# Nanobody substitutions against a DUF1922 domain-containing protein

A glutamine stands out at this site on the DUF1922 domain-containing protein from Candidatus Bathyarchaeota archaeon. It sits between a strand and a helix, and it hydrogen-bonds with CDR2 of the starting nanobody.

Target sequence: MKKGKGFRKRGLNVTITHIVRCIRCGELLLAKNEQETRTCPYCGNRILIEKTQKVASAQSAYEASVLLRKMKEETAARKNLTADRGS

Starting nanobody: QVQLVESGGGLVQPRGSLRLSCAASGFTIEYTLMSWYRQAPGKEREMVSTIGVLPGSTNYSDSVKGRFTISRDNAKNTVYLHMNSLKPEDTAVYYCNAHTENNGPWGQGTQVTVSS

This is the structural model for those sequences.
């Protein structure tokens, strides 16, 4: 963050926020690309961001939050359909 | 299997235009930050444009801003790069990328050559 000086690299430089899945409990969480770890607020598991599944990505925290809500809503709808066997 | 296929490159005169396509399969781009990179001979691959999932969520490098337009069509699972006012320094292999696992999958790229 504070290391961003004037001209450093060619091309576009954007901050990426990922939606990641906690390997222990399966919950979806936000994590910034620069984070090394995040504690899962649901189960307490320590997540290594580099090694965890990144199920979606966005270029702002707001965009990532909107996506996270949408994905959680779709997961809930999918669980309602599993009693139907999905067929 | 996750796959990205770039197309639409070619030889074009300076000030010309091209439209690149990036067709995705094996995943939906609806929830994914998509980007275009380019790599000229002897240079590092650089990100030139990104498109997020919300309306208006686009970014461009200074070198292409105002000349290139990125867009997406979620129904076709495809991202486009409209390139206008092309210059010889735009000559490169262009790659799209999905920012998912391991910085996303890479395609084979499509060559854009701008010659005098």
């Amino acid at each position: 963050m504070k290391k961003g000086k004037g001209f450093r690299k060619r091309g576009l430089n954007v901050t990426i926020t990922h939606i990641v899945r906690c390997i222990r409990c399966g919950e979806l969480l936000l994590a910034k690309n620069e984070q090394e770890t995040r504690t899962c607020p649901y189960c307490g598991n320590r997540i290594l961001i580099e090694k965890t599944q990144k199920v979606a990505s966005a270029q702002s925290a707001y965009e990532a939050s909107v996506l996270l809500r949408k994905m959680k809503e779709e997961t809930a709808a999918r669980k309602n359909l599993t009693a139907d066997r999905g067929s | 299997q996750v796959q990205l296929v770039e197309s639409g490159g070619g030889l074009v005169q300076p000030r010309g235009s091209l439209r690149l396509s990036c067709a995705a399969s094996g995943f939906t781009i609806e929830y994914t930050l998509m980007s275009w990179y380019r790599q000229a001979p002897g240079k590092e691959r650089e990100m030139v444009s990104t498109i997020g999932v919300l309306p208006g969520s686009t970014n461009y490098s200074d070198s292409v801003k105002g000349r290139f337009t990125i867009s997406r069509d979620n129904a076709k699972n495809t991202v486009y790069l409209h390139m206008n006012s092309l210059k010889p320094e735009d000559t490169a292999v262009y790659y799209c990328n999905a920012h998912t696992e391991n910085n996303g999958p890479w395609g084979q790229g499509t060559q854009v050559t701008v010659s005098s």

Numbering is sequential along each chain and follows no antibody scheme. The glutamine is target Gln59. Beside it, binder Leu33 pairs backbones with Ser57 on the target's strand. Binder Tyr31, Val53 and Leu54 lie against the helix, while the nanobody's framework meets the target loop from Arg10 to Leu12.

All structures and binding changes here are computed predictions, with no measurement to confirm them. Each variant is built on and compared with the baseline, meaning the best design so far.

## Tyr31Met + Glu101Gln

Put simply, Tyr31Met + Glu101Gln is predicted to make this binder stick more tightly. In CDR1, Tyr31 touches target Leu67 and Lys70 and hydrogen-bonds to Glu74, whereas methionine settles against Leu67 and Met71. In CDR3, residue 101 lets go of target Gln53, and binder Thr100 picks up target Ala56.

A flexible, nonpolar side chain may suit that greasy helix face, though neither substitution is tested alone. Both enter the baseline.

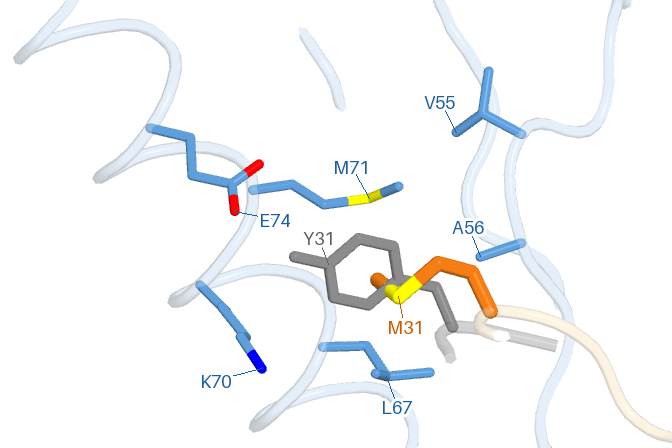
Tyr31Met beside target Leu67, Lys70, Met71 and Glu74, with the old side chain gray, the new one orange and target residues blue. The close-ups each come from a single predicted structure, whose polar contacts are dashed; the text goes by what most predictions agree on, which may be fewer bonds.

## His99Arg

Benchmarked against the baseline, the His99Arg variant ranks far lower for predicted binding. His99 in CDR3 rests on target Ile16, and its backbone hydrogen-bonds to target Ser57. Arginine only grazes Ile16, and binder Leu33 loses both its own Ile16 contact and its backbone pairing. A long, charged side chain probably fits this nonpolar spot poorly, so histidine stays.

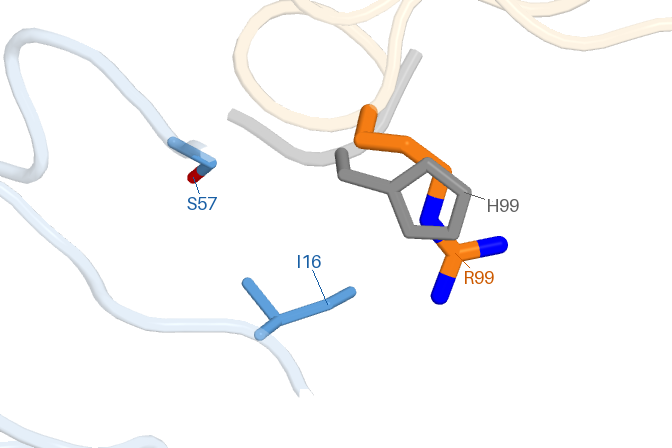
His99Arg with target Ile16 and Ser57.

## Met31Phe + Leu54Phe

With Met31Phe + Leu54Phe, computed binding comes out weaker than for the baseline. Phe31 keeps target Leu67 but misses Met71. In CDR2, residue 54 moves from target Tyr62 and Glu63 toward Leu67 and Lys70, and the backbones of binder residues 53 and 54 lose their hydrogen bonds to Glu63. Rigid rings may follow the helix less easily. Neither is kept.

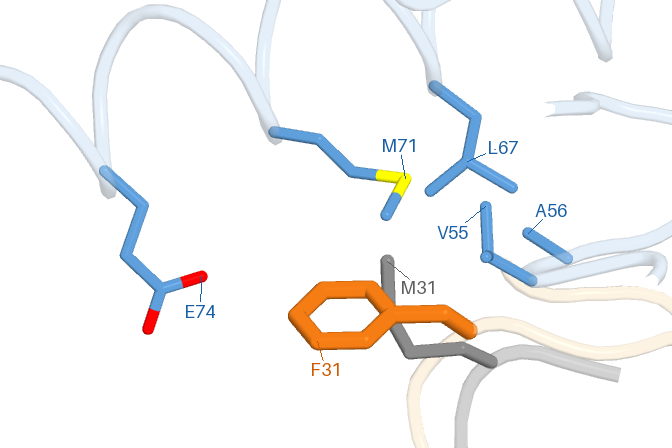
Met31Phe near target Ala56, Leu67 and Met71.

## Leu33Tyr + Leu54Phe

For the Leu33Tyr + Leu54Phe variant, the modelled interface binds far worse. No reliable placement emerges, so the new contacts are unknown. Leu33 normally nestles among target Ile16, Ser57, Ala58 and Gln59, where a larger ring with a hydroxyl might not fit. Replacing Leu54 on the helix side could also contribute.

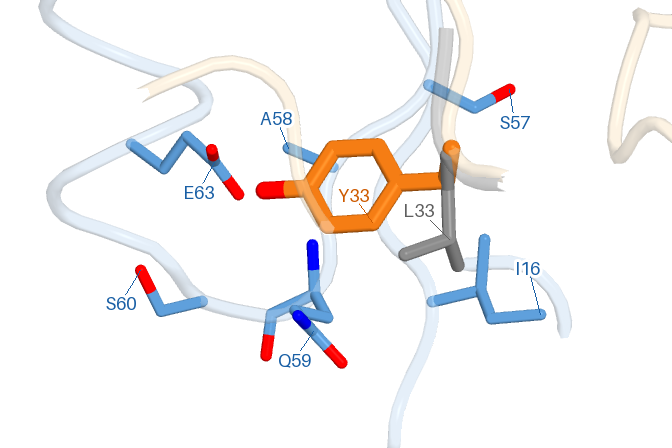
Leu33Tyr, laid onto the earlier design's pose, among target Ile16, Ser57, Ala58 and Gln59.

## Thr50Pro + Gly52Gln

Thr50Pro + Gly52Gln is expected to make the binder stick much less tightly. In the baseline's CDR2, Thr50 touches target Leu12 and hydrogen-bonds to Gln59, while Gly52 skims target Gln59 and Glu63. The variant cannot be positioned with confidence. Proline removes a hydroxyl and a backbone NH, and glutamine adds bulk where there was no side chain, so either could distort this region.

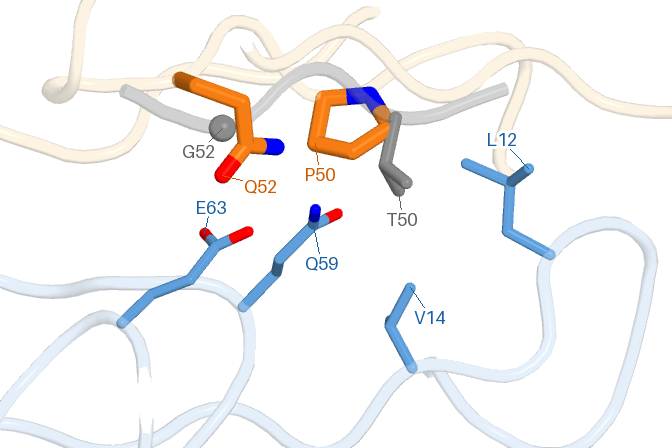
Thr50Pro + Gly52Gln with target Leu12, Val14, Gln59 and Glu63.

## Asn102Thr

Against the baseline, the Asn102Thr variant ranks higher for predicted binding. This CDR3 position keeps its hydrogen bonds to target Lys54 and the Glu50 backbone, and now also packs against Glu50. Binder Thr100 gains a backbone pairing with target Lys54, although some packing by binder Met31, Val53 and Thr100 disappears.

Threonine is still polar, and its branched shape favors an extended backbone, which may help CDR3 line up with the target. Thr102 is carried forward.

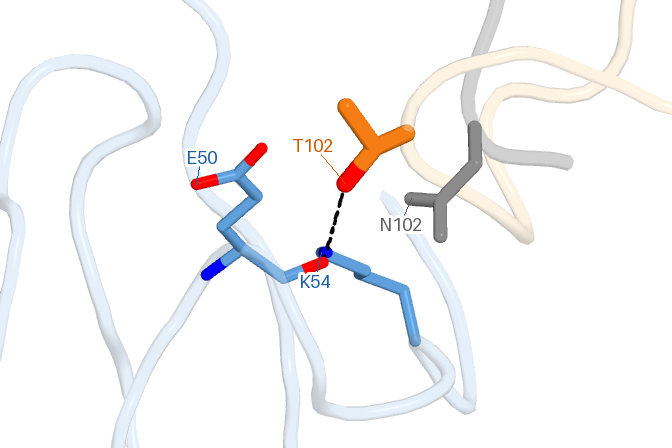
Asn102Thr beside target Glu50 and Lys54.

## Glu30Arg + Thr50Val

With Glu30Arg + Thr50Val, modelled binding is weaker than the baseline's. Residue 30 in CDR1 has no lasting contact in either form. Valine resembles threonine in shape and still touches target Leu12, but cannot hydrogen-bond to Gln59. Binder Thr32 and Leu33 also lose hydrogen bonds to the target Ser57 backbone, despite added helix packing elsewhere. The missing hydroxyl is a plausible cause, but the pair does not isolate it.

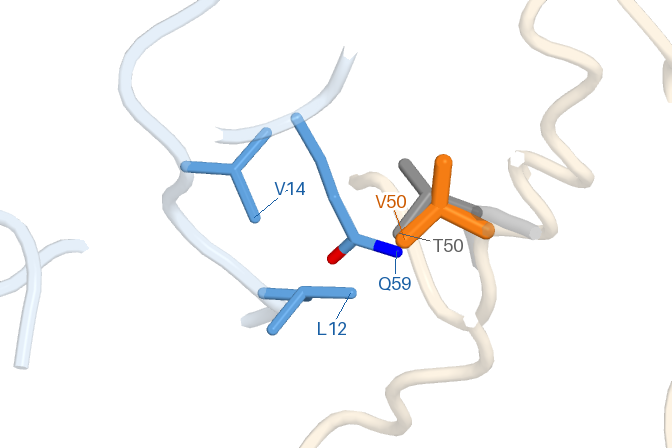
Thr50Val facing target Leu12, Val14 and Gln59.

## Thr50Leu + Ala98Leu

For Thr50Leu + Ala98Leu, the interface is predicted to bind much worse. Leu50 reaches target Leu12, Val14 and Gln59 but gives up the hydrogen bond. In CDR3, Ala98 brushes target Ser57, while Leu98 finds no consistent partner. Binder Thr32 and Leu33 again lose their bonds to the Ser57 backbone, suggesting that extra nonpolar contact cannot make up for a loosened strand.

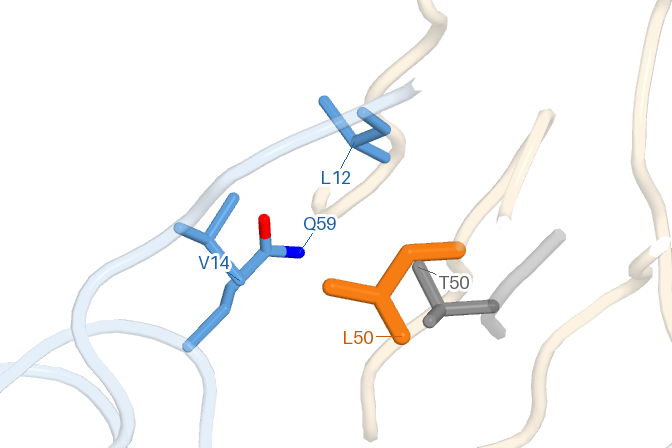
Thr50Leu with target Leu12, Val14 and Gln59.

## Thr32Trp + Ser57His

Put simply, Thr32Trp + Ser57His tightens the predicted grip. Thr32 in CDR1 touches target Ala56 and hydrogen-bonds to the target Ser57 backbone; tryptophan instead covers the stretch from Lys54 to Ser57. The binder's own residue 57, in CDR2, keeps its backbone bond to target Gln59 and trades its side-chain hydrogen bonds for packing on target Glu63. Binder Met31 also gains backbone pairing with target Ser57.

A broad ring lying along the strand could explain the gain, but the credit belongs to the pair. Both join the baseline.

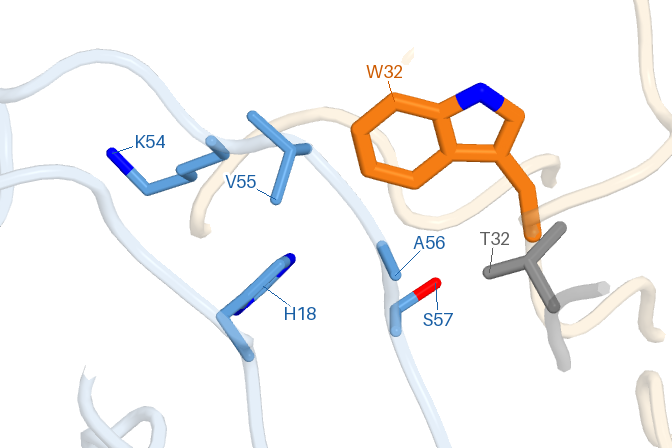
Thr32Trp alongside target His18, Lys54, Val55, Ala56 and Ser57.

## Thr100Ala

Compared with the baseline, Thr100Ala ranks far lower for computed binding. Both side chains make only glancing contact with target His18 and Lys54. Elsewhere, binder Thr102 loses a backbone hydrogen bond to target Asn33. The contacts hardly explain so large a drop; threonine may be supporting the shape of CDR3.

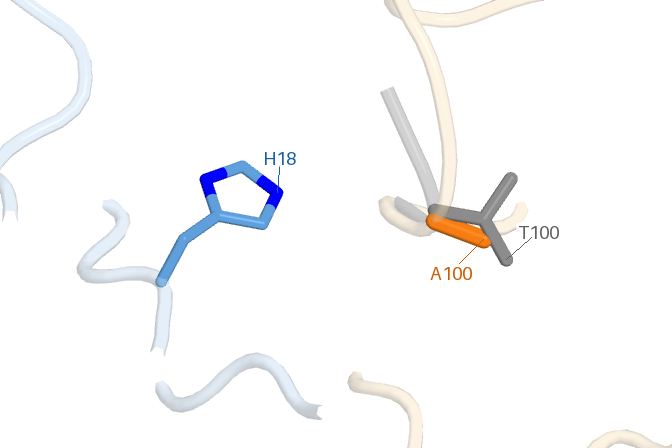
Thr100Ala near target His18.

## Glu30Arg

With Glu30Arg alone, predicted binding comes out about equal to the baseline. Glutamate has no stable partner, whereas arginine forms a salt bridge with target Glu74. Exposed charge pairs often yield little because water already solvates them well, which may apply here. The baseline keeps Glu30.

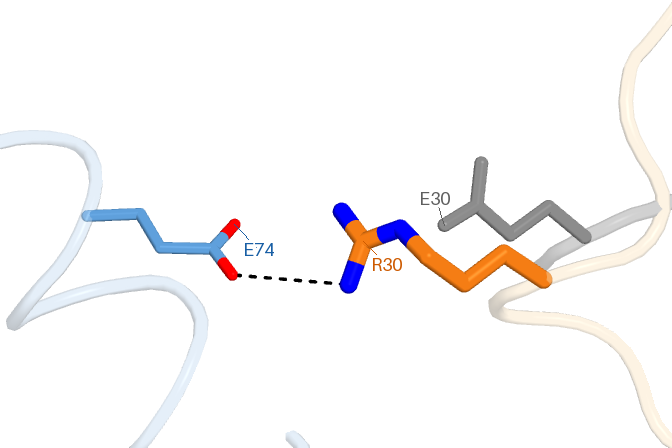
Glu30Arg with target Glu74.

## Trp32Val + His99Leu

For the Trp32Val + His99Leu variant, the interface is computed to bind far worse. There is no trustworthy bound structure to inspect. Valine is probably too small to cover the target strand as Trp32 does, and leucine lacks the flat, polar ring that His99 holds near target Ile16. Their separate effects are unknown.

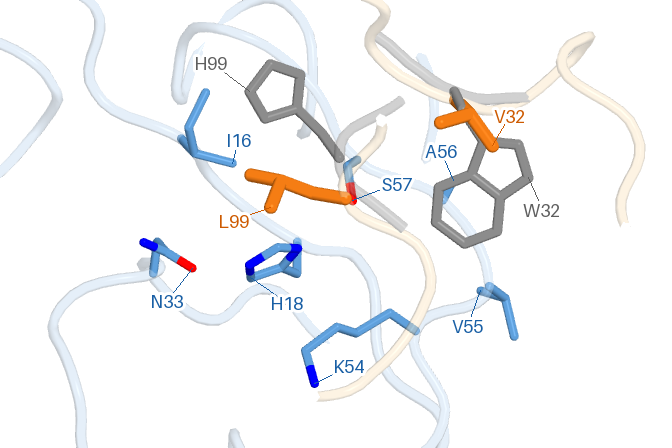
Trp32Val + His99Leu with target Ile16, His18 and Lys54 through Ser57.

## Leu33Trp

In short, Leu33Trp is predicted to make the binder stick far less tightly. Tryptophan retains leucine's packing partners and adds target Val14, but the nanobody shifts. Framework Glu46 and Met47 lose their hydrogen bonds to the backbone of target Gly11 and Leu12. The larger ring seems to fit only at the expense of the hold on that loop.

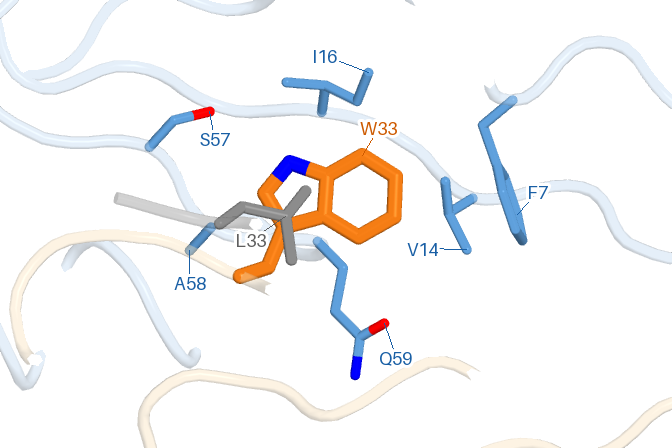
Leu33Trp among target Val14, Ile16, Ser57, Ala58 and Gln59.

## Thr28Ser + Glu30Arg

Benchmarked against the baseline, Thr28Ser + Glu30Arg ranks about equally for predicted binding. Neither CDR1 position holds a persistent target contact before or after, and the salt bridge to target Glu74 does not appear this time. Both positions look peripheral, and the pair is not adopted.

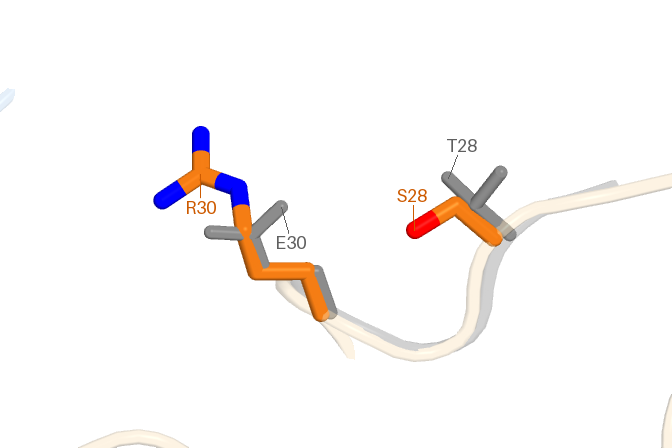
Thr28Ser + Glu30Arg, with no target residue close enough to draw.

## Leu33Ile + Gly52Val

With Leu33Ile + Gly52Val, expected binding is far weaker than for the baseline. The model settles on no dependable arrangement. Both substitutions put a branch next to the backbone, which might disturb the pairing of residue 33 with target Ser57 or crowd target Gln59 and Glu63 beside residue 52.

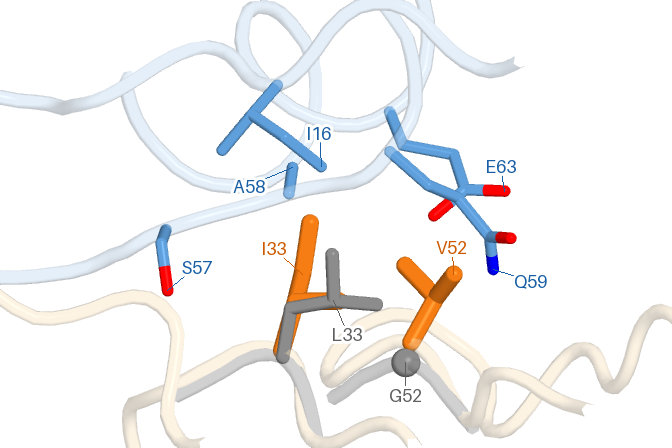
Leu33Ile + Gly52Val, laid onto the earlier design's pose, with target Ile16, Ser57, Gln59 and Glu63.

## Leu33Ile + His99Gly

For Leu33Ile + His99Gly, the modelled interface binds much worse. Isoleucine preserves most of leucine's contacts, but glycine loses target Ile16 and the hydrogen bonds to target His18 and Ser57. Framework Glu46 and Ser61 also come away from target Gly11. Removing the histidine ring may leave a gap and loosen CDR3, although isoleucine could share the blame.

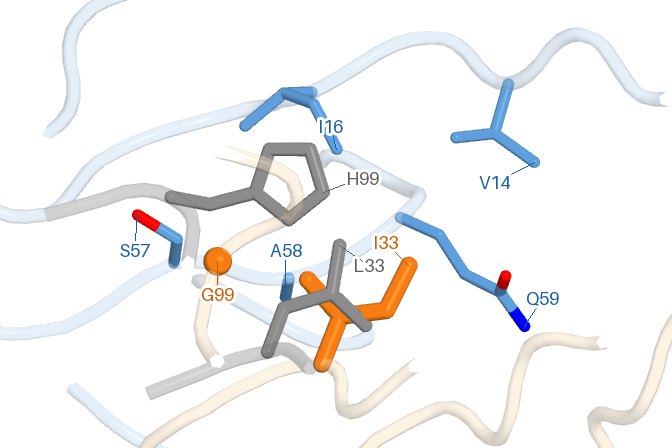
Leu33Ile + His99Gly near target Val14, Ile16 and Ser57 through Gln59.

## Thr50Asn + Gly52Leu

Thr50Asn + Gly52Leu is predicted to loosen the binder's hold greatly. Its placement is too uncertain for contacts to be read. Asparagine can hydrogen-bond, but may not meet target Gln59 as Thr50 does, and leucine needs room that Gly52 does not. Every Gly52 replacement so far fares similarly, though always alongside another substitution.

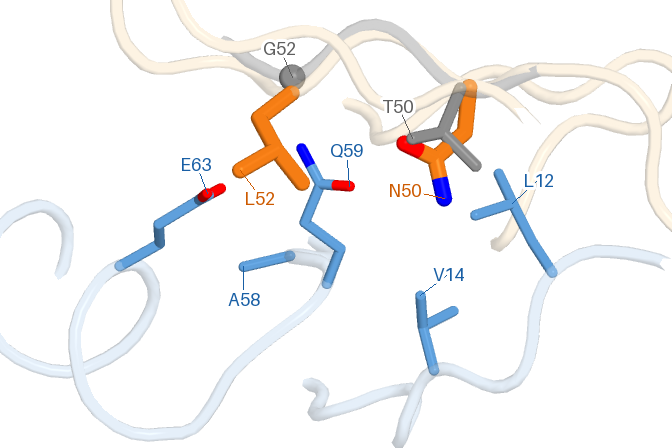
Thr50Asn + Gly52Leu, laid onto the earlier design's pose, with target Leu12, Val14, Gln59 and Glu63.

## Asn59Ser

Set against the baseline, Asn59Ser ranks about the same for computed binding. At this CDR2 position, serine touches target Leu12 and hydrogen-bonds to target Gln59, just as asparagine does. Binder Thr50 swaps its Gln59 hydrogen bond for packing, so that bond alone probably does not explain the losses seen when Thr50 is replaced. Asn59 stays.

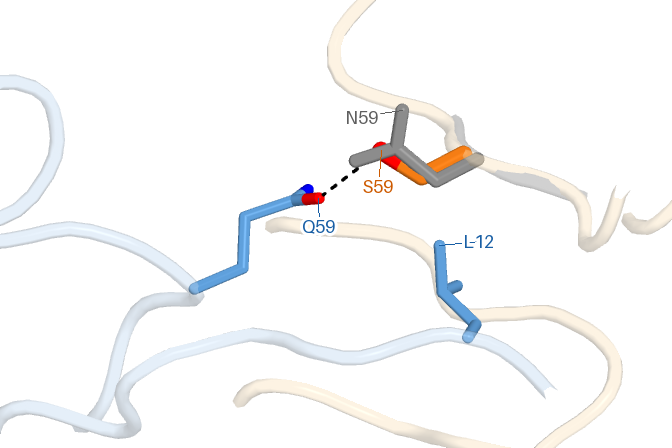
Binder Asn59Ser beside target Leu12 and Gln59.

## Val53Met + Leu54Tyr

With Val53Met + Leu54Tyr, predicted binding comes out weaker than for the baseline. Val53 and Leu54 in CDR2 sit against target Leu67 and Val66, respectively. Their larger replacements only skim the helix, Met53 at Leu67 and Tyr54 at Glu63 and Leu67. Compact aliphatic side chains appear to match this surface better.

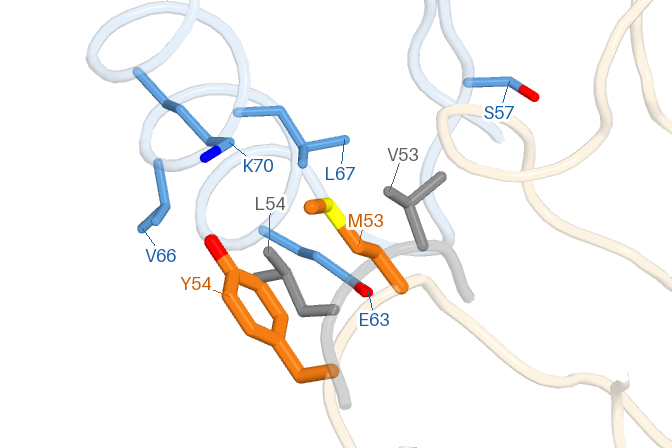
Val53Met + Leu54Tyr near target Glu63, Val66, Leu67 and Lys70.

## Tyr31Met + Thr32Trp + Ser57His + Glu101Gln + Asn102Thr

The best design overall carries these substitutions. It is predicted to bind far better than the starting nanobody, and its interface is modelled with confidence.

Final sequence: QVQLVESGGGLVQPRGSLRLSCAASGFTIEMWLMSWYRQAPGKEREMVSTIGVLPGHTNYSDSVKGRFTISRDNAKNTVYLHMNSLKPEDTAVYYCNAHTQTNGPWGQGTQVTVSS

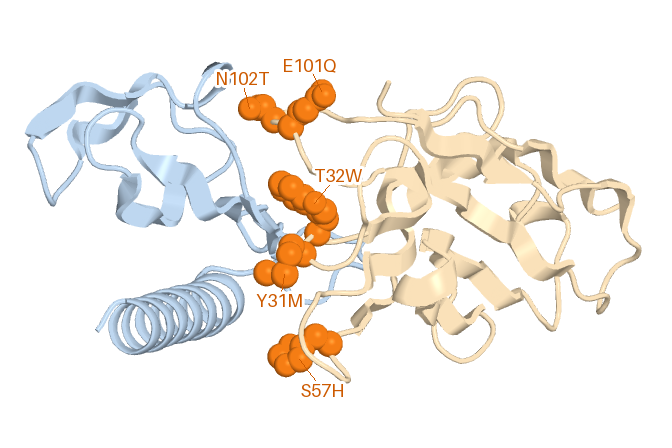
The whole final complex, with the target pale blue, the binder pale orange and side chains that differ from the start as orange spheres.

## What this target wants from a binder

The predictions favor a CDR1 that pairs backbones with target Ser57 and surrounds that pairing with nonpolar side chains. Flexible Met31 reaches the helix, broad Trp32 covers the strand, and medium-sized Leu33 fits beside target Ile16. In CDR3, they favor the His99 ring on that same isoleucine, with threonines at 100 and 102, possibly for loop shape.

Around target Gln59, the preferred binder has small residues: Thr50, Gly52, and either asparagine or serine at 59. Binder Val53, Leu54 and His57 meet the helix, while framework Glu46 and Met47 hold the target's Arg10 to Leu12 loop. The preferences at binder positions 31, 32, 50, 52, 53, 54 and 57 rest on paired substitutions and are less certain.

The predictions argue against large aromatics at binder positions 33 and 54, added bulk at 52, and replacing Thr50, His99 or Thr100. The changes tried at 28 and 30 offer little. Above all, they disfavor extra side-chain contact that costs the backbone hydrogen bonds to the target's strand or loop.